# Mutating a nanobody against D,D-heptose 1,7-bisphosphate phosphatase

The target, bacterial D,D-heptose 1,7-bisphosphate phosphatase: MPKPAIFLDRDGTLIEERHYLSEPAQVSIFPGAIEALSQLSQAGYALVIVTNQSGIGRGLFTEDQLAIVHRHLEKSLADGGVSLDGIYHCPHAPDQACECRKPLPGLVRRACDDLGLDPARSWVIGDKPADVALGMNVGARPILVLTGYGESSRTAPEVAAASAHIAEDLPSATRFILDSH

The starting binder, a 124-residue nanobody: EVQLVESGGGLVQPGGSLRLSCAASGFDIDDIRFIGWVRRAPGKGEELVARIRRSNDHTSYADSVKGRFTISADISKNTAYLQMNSLRVEDTAVYYCAKNDSIYYGGGGYFDYWGQGTLVTVSS

All structures and outcomes here are computed rather than measured, so read each binding effect as a prediction. Numbering runs sequentially along each chain, without an antibody scheme.

The site centers on a target strand, Gly86 to Tyr88, flanked by one helix carrying His70, Arg71 and Glu74 and another carrying Arg110, Asp113, Asp114 and Leu115. The nanobody's CDR3 loop forms backbone hydrogen bonds with target Ile87 and His89, while CDR1 and CDR2 meet Asp85 and the second helix. Each trial mutates the template, meaning the best design so far.

## Trial 1: S55R + G108E

Binder Ser55 in CDR2 has no steady contact, and Gly108 in CDR3 grazes target Arg110. Would binding suffer if both became charged?

Result: Yes, predicted binding suffers badly, and the template stays. The variant has no reliable pose, so contacts cannot show which mutation matters.

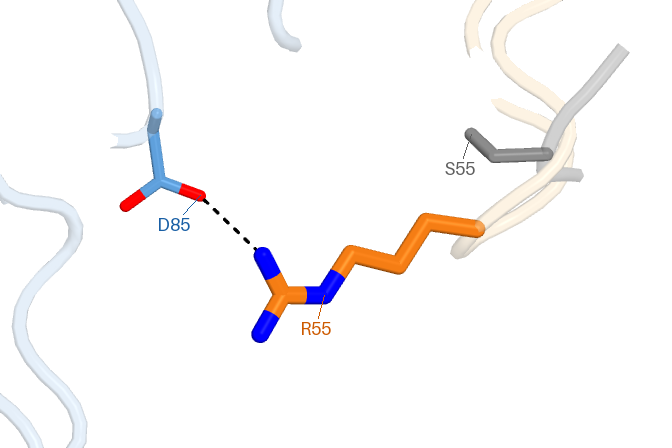
S55R near target Asp85, with the old side chain gray, the new one orange and target residues blue. Each close-up shows one of several predicted models, with close polar atoms joined by dashes; the description keeps to bonds found in a majority of the models.

## Trial 2: F34P + G109Y + Y110M

Binder Phe34 rests on target Asp114, while binder Gly109 brushes target Arg110 and binder Tyr110 leans against it. Are these mutations likely to reinforce the interaction?

Result: No, it is predicted to be severely undermined, and none is kept. No convincing pose emerges. Losing two aromatic contacts could contribute, as could backbone strain from proline.

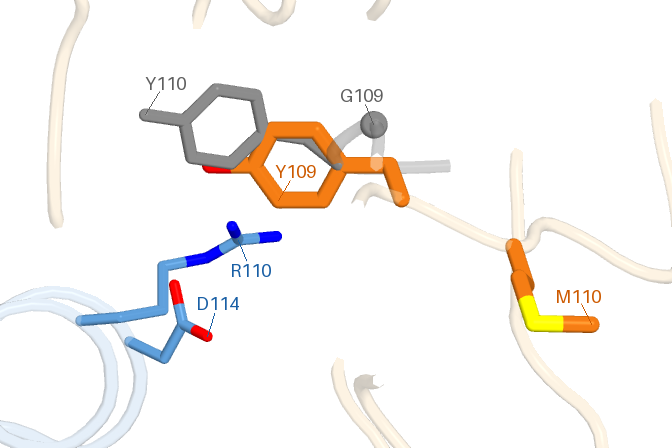
G109Y + Y110M beside target Arg110 and Asp114.

## Trial 3: I52L + I103V

Binder Ile52 makes no lasting contact. Binder Ile103 touches target Glu74, Asp85 and Ile87, and pairs with the Ile87 backbone. How does this variant's affinity compare with the template's?

Result: Its predicted affinity falls far short, and the template stands. Both mutations are chemically mild, and without a dependable pose the loss is unexplained.

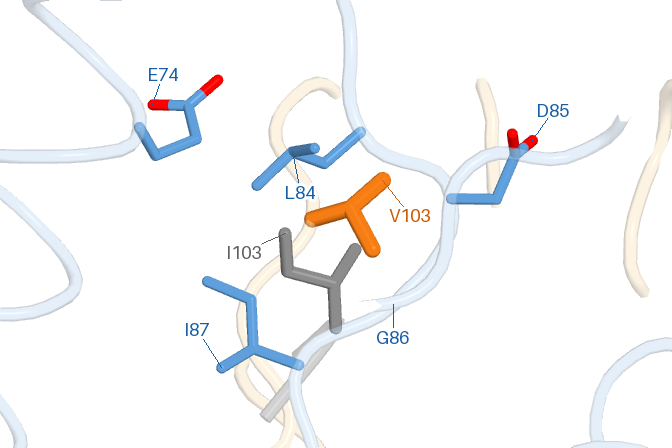
I103V among target Glu74, Leu84, Asp85 and Ile87.

## Trial 4: S55R + I103V

Binder Ser55, which lacks a steady partner, grows into arginine, while Ile103 loses a carbon beside target Glu74, Asp85 and Ile87. Does this make a better binder?

Result: No, a much worse one in the prediction, with no trustworthy pose, and it is dropped. Both mutations appeared in earlier losses, but neither has been tested alone.

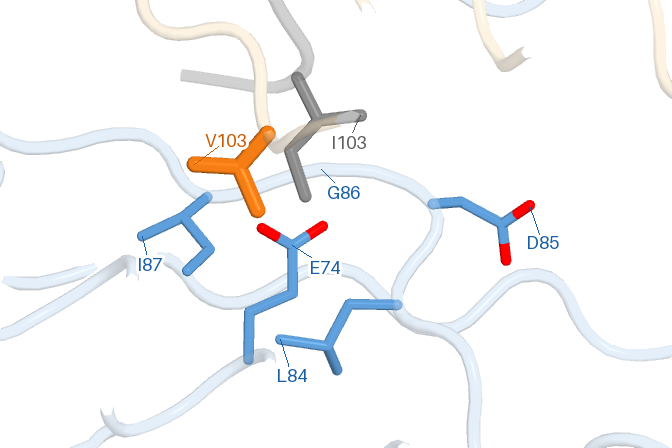
I103V with target Glu74 and the stretch from Leu84 to Ile87.

## Trial 5: F34K + Y105E + G106S

Binder Phe34 touches target Asp114. Binder Tyr105 pairs with the backbone of target Ile87 and His89 and lies against Tyr88, Leu107 and Arg110. Binder Gly106 skims target Glu63, His89 and Pro91. Would mutating all three hurt binding?

Result: Yes, modelled binding suffers, so the template stays. The pose shifts, and Ser106 hydrogen-bonds to target Glu63, His89 and Arg110. However, Lys34 finds no steady partner, and Glu105, though still backbone-paired, sits near target Asp114. Repulsion and lost aromatic packing may outweigh the new bonds.

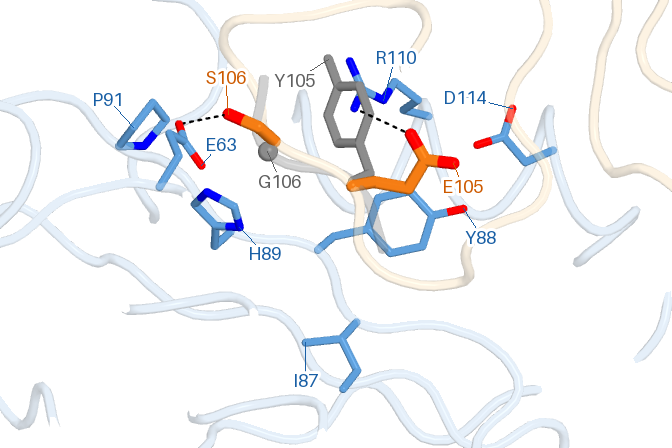
Y105E + G106S with target Glu63, Tyr88, His89, Arg110 and Asp114.

## Trial 6: R53Y + S55R + G106S

Binder Arg53 hydrogen-bonds to the backbone of target Asp113 and Asp114 and touches Leu115. Binder Ser55 has no regular partner, and Gly106 only skims target Glu63, His89 and Pro91. Is this set likely to reinforce the interaction?

Result: Yes, it is predicted to, and all three mutations enter the template. Tyr53 hydrogen-bonds to target Asp85 while still touching Leu115, Arg55 bonds to target Ser83, and Ser106 rests on target His89. Binder Asn56 and His58 gain bonds to the target backbone at Leu115 and Asp113, respectively, although binder Tyr105 loses some packing. A broader CDR2 footprint plausibly explains the gain.

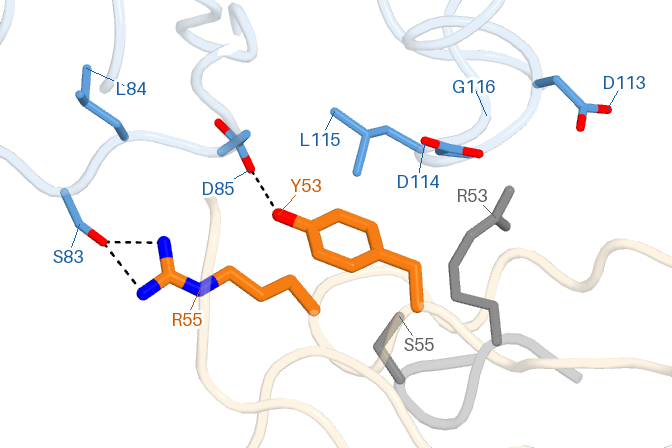
R53Y + S55R with target Ser83, Asp85, Asp113, Asp114 and Leu115.

## Trial 7: R55D + I103W + Y104T

Binder Arg55 bonds to target Ser83, and Ile103 lies against target Glu74 and Leu84 through Ile87. Binder Tyr104 covers target His70, Arg71 and Ile87 and hydrogen-bonds to Glu74. How does this variant compare with the template?

Result: It falls far short in computed affinity and is discarded. No reliable pose forms. Tryptophan may crowd the strand, and Asp55 may repel target Asp85.

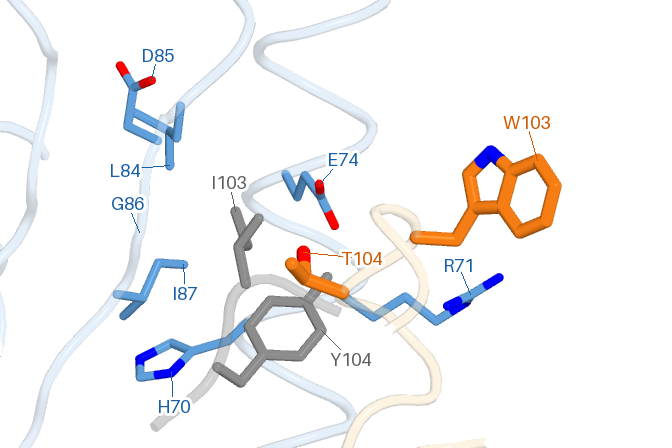
I103W + Y104T laid onto the template's pose, near target His70, Arg71, Glu74 and Ile87.

## Trial 8: Y53F + G107A + Y110I

Binder Tyr53 bonds to target Asp85 and touches Leu115. Binder Gly107 grazes target Arg110, which binder Tyr110 both leans on and hydrogen-bonds to. Do these mutations make a better binder?

Result: No, the prediction is a far worse one, and the template stays. Two hydrogen-bonding hydroxyls and a flexible glycine disappear together. Any could matter, but the pose is too uncertain to tell.

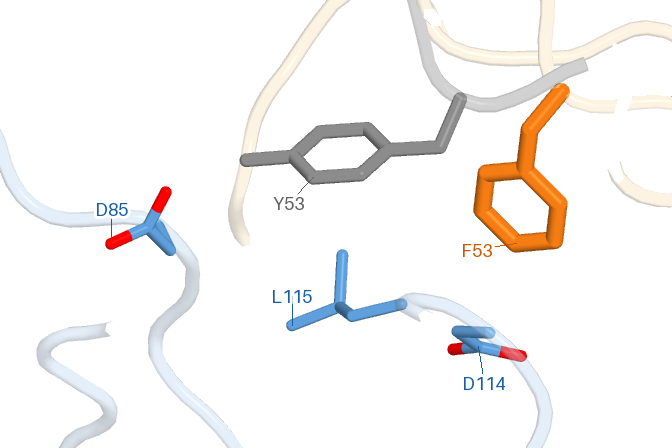
Y53F beside target Asp85, Asp114 and Leu115.

## Trial 9: R55T + H58Q + Y104K

Binder Arg55 bonds to target Ser83, and His58 to the backbone of target Asp113 while touching Leu115 and Gly116. Binder Tyr104 spans target His70, Arg71, Glu74 and Ile87. Would replacing them hurt binding?

Result: Yes, expected binding drops sharply, and nothing carries forward. With no credible pose, lost CDR2 bonds and a lysine near target Arg71 are only possible causes.

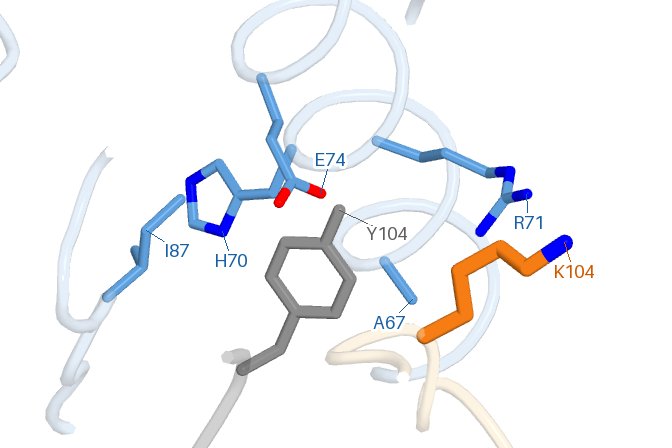
Y104K laid onto the template's pose, near target His70, Arg71 and Glu74.

## Trial 10: H58R + S106K

Binder His58 meets target Asp113, Leu115 and Gly116, while binder Ser106 rests on target His89. Are two long, positive side chains likely to reinforce the interaction?

Result: No, they are predicted to undermine it heavily, and the template stands. The variant cannot be placed reliably. Arginine may fit poorly where histidine meets the helix end, though lysine could also contribute.

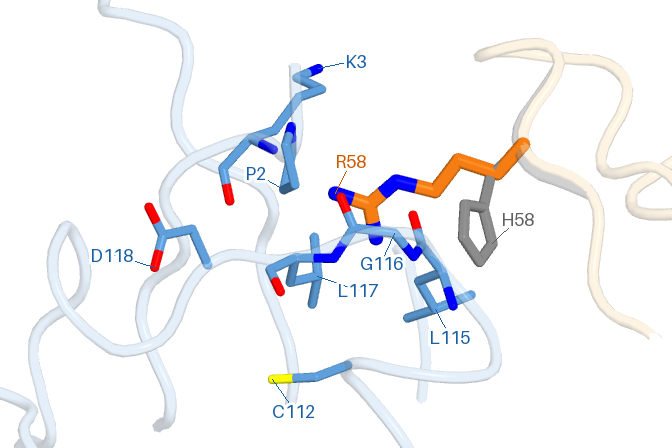
H58R laid onto the template's pose, near target Lys3, Cys112, Leu115 and Gly116.

## Trial 11: Y53V + S106N

Binder Tyr53 bridges target Asp85 and Leu115, and binder Ser106 touches target His89. How does this pair measure up against the template?

Result: It falls short in predicted affinity and is dropped. Val53 only brushes target Asp114 and Leu115, while Asn106 bonds to the backbone of target Ile87 and His89. The pose shifts: binder Ile103 loses its backbone pairing, and Arg55 loses its bond to target Ser83 and nears the target's positive Lys3. Valine may be too short to anchor CDR2, or asparagine may displace CDR3.

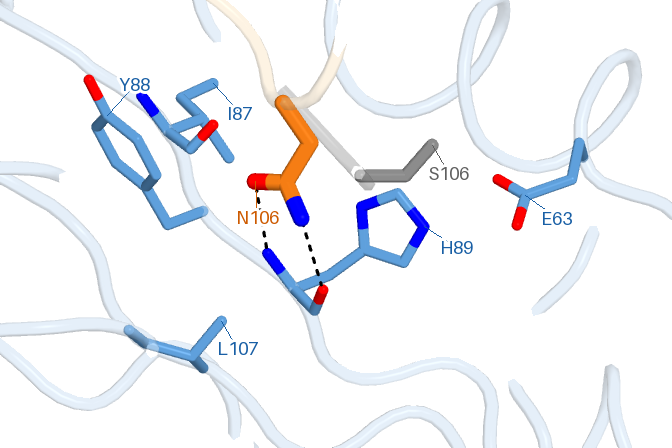
S106N with target Ile87, Tyr88 and His89.

## Trial 12: Y53G + Y104K + G107L

Binder Tyr53 contacts target Asp85 and Leu115, Tyr104 covers target His70, Arg71, Glu74 and Ile87, and Gly107 skims target Arg110. Does this trio improve the binder?

Result: No, it is modelled as far worse, and the template stays. There is no dependable pose, but removing rings from both CDR2 and CDR3 probably costs packing.

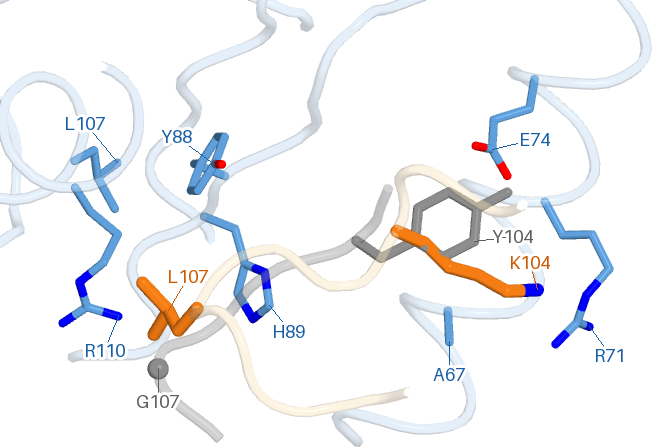
Y104K + G107L with target Arg71, Glu74, Tyr88 and Arg110.

## Trial 13: Y104E + Y110D

Binder Tyr104 lies across target His70, Arg71 and Ile87 and bonds to Glu74, while binder Tyr110 holds target Arg110. Would binding suffer if both became acidic?

Result: No, predicted binding holds about steady, and the template is unchanged. Glu104 hydrogen-bonds to target His70 and His89 and still touches Ile87. That may offset the losses, as binder Asp110 has no steady contact and Tyr105 gives up its backbone pairing with target His89. Neither replaced ring appears essential.

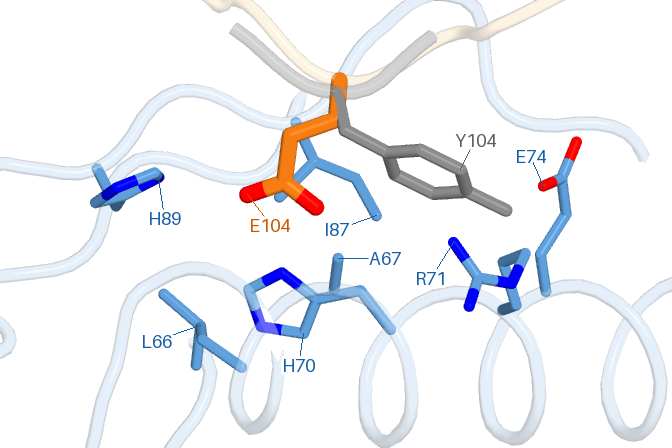
Y104E among target His70, Arg71, Glu74, Ile87 and His89.

## Trial 14: R55W + Y105Q

Binder Arg55 bonds to target Ser83. Binder Tyr105 pairs with the backbone of target Ile87 and His89 and leans on Tyr88. Are these mutations likely to strengthen the interaction?

Result: No, the computed interaction is much weaker, and neither is kept. No clear pose emerges. This second loss involving binder Tyr105 suggests its ring matters, though neither trial isolates it.

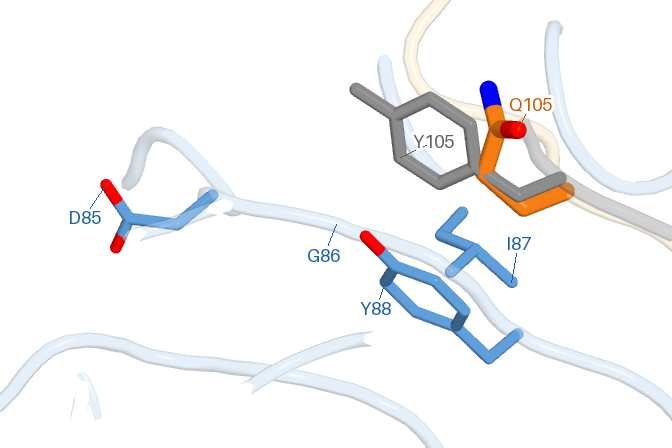
Y105Q beside target Asp85 through Tyr88.

## Trial 15: I103V + Y104E

Binder Ile103 lies against target Glu74 and Leu84 through Ile87, and Tyr104 against target His70, Arg71, Glu74 and Ile87. How does this variant's affinity compare?

Result: It closely matches the template in the prediction and is not adopted. Val103 keeps its contacts with target Glu74 and Ile87, including the backbone pairing, and Glu104 again bonds to target His70 and His89. Valine thus seems tolerable in this setting, despite trials 3 and 4.

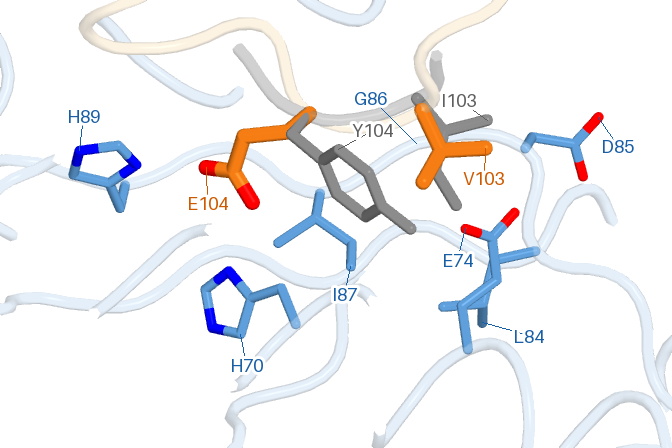
I103V + Y104E with target His70, Glu74, Ile87 and His89.

## Trial 16: Y104I + S106F

Binder Tyr104 touches target His70, Arg71 and Ile87 and bonds to Glu74, while binder Ser106 rests on target His89. Do two more hydrophobic residues make a better binder?

Result: Yes, they are predicted to, and both join the template. Phe106 lies against target Glu63 and His89, and binder Gly107 bonds through its backbone to target Arg110. Ile104 takes over the pairing with target Ile87 from binder Ile103 and Tyr105, and Tyr105 leaves target Tyr88. The gain may come from CDR3 reseating, with neither mutation creditable alone.

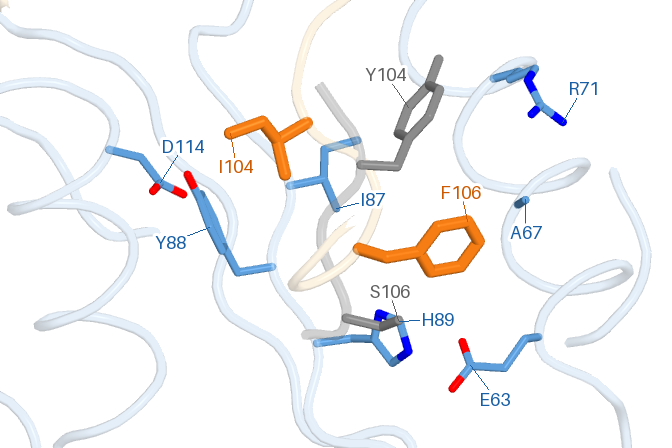
Y104I + S106F with target Glu63, Ala67, Arg71, Ile87 and His89.

## Trial 17: I103V + G108E

Binder Ile103 touches target Glu74 and Leu84 through Ile87, and binder Gly108 grazes target Arg110. Would binding suffer with these mutations?

Result: No, predicted binding improves greatly, and this becomes the template. Glu108 forms a salt bridge with target Arg110, and Val103 nestles against target Glu74, Leu84 and Ile87. Binder Val103 and Tyr105 both pair with the target's Ile87 backbone, while Phe106 leaves target His89 and Gly107 loses its bond. Charge pairing and restored strand pairing probably work together. Both mutations appeared in heavy losses on the starting design, so their value seems to depend on the surrounding sequence.

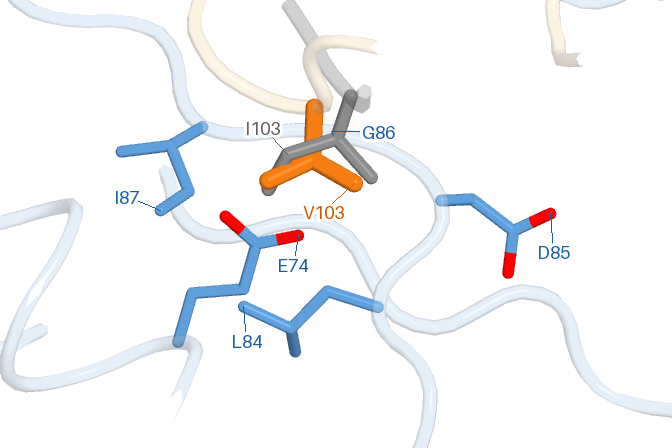
I103V against target Glu74, Leu84 and Ile87.

## The best design: R53Y + S55R + I103V + Y104I + G106F + G108E

This design is predicted to bind far better than the start: EVQLVESGGGLVQPGGSLRLSCAASGFDIDDIRFIGWVRRAPGKGEELVARIYRRNDHTSYADSVKGRFTISADISKNTAYLQMNSLRVEDTAVYYCAKNDSVIYFGEGYFDYWGQGTLVTVSS

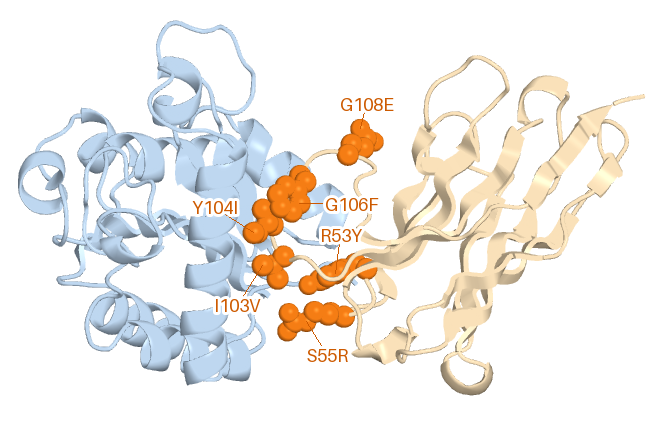
The whole final complex, with the target pale blue, the binder pale orange and side chains that differ from the start as orange spheres.

## What this target wants

The predictions favor a CDR3 that pairs with the backbone of target Ile87 and surrounds that pairing with hydrophobic side chains. In the binder, that means a compact branched residue at 103, tyrosine at 105 against target Tyr88 and Arg110, and the Ile104 and Phe106 pair along the helix bearing target Ala67, His70 and Arg71. Position 104 also tolerates glutamate, and glutamate at 108 complements target Arg110.

In CDR2, they favor Tyr53 bridging target Asp85 and Leu115, Arg55 reaching target Ser83 and Asp85, and Asn56 and His58 bonding to the backbone at the second helix's end. Binder Arg51 and Phe34 hold target Asp114, while binder Arg33 bonds to target Ser83 and Leu84.

The predictions disfavor variants that replace binder Phe34, Tyr53, Arg55, His58 or Tyr105, or that put tryptophan at 103 or lysine at 104 or 106. All these mutations came in combinations, so each warning is tentative.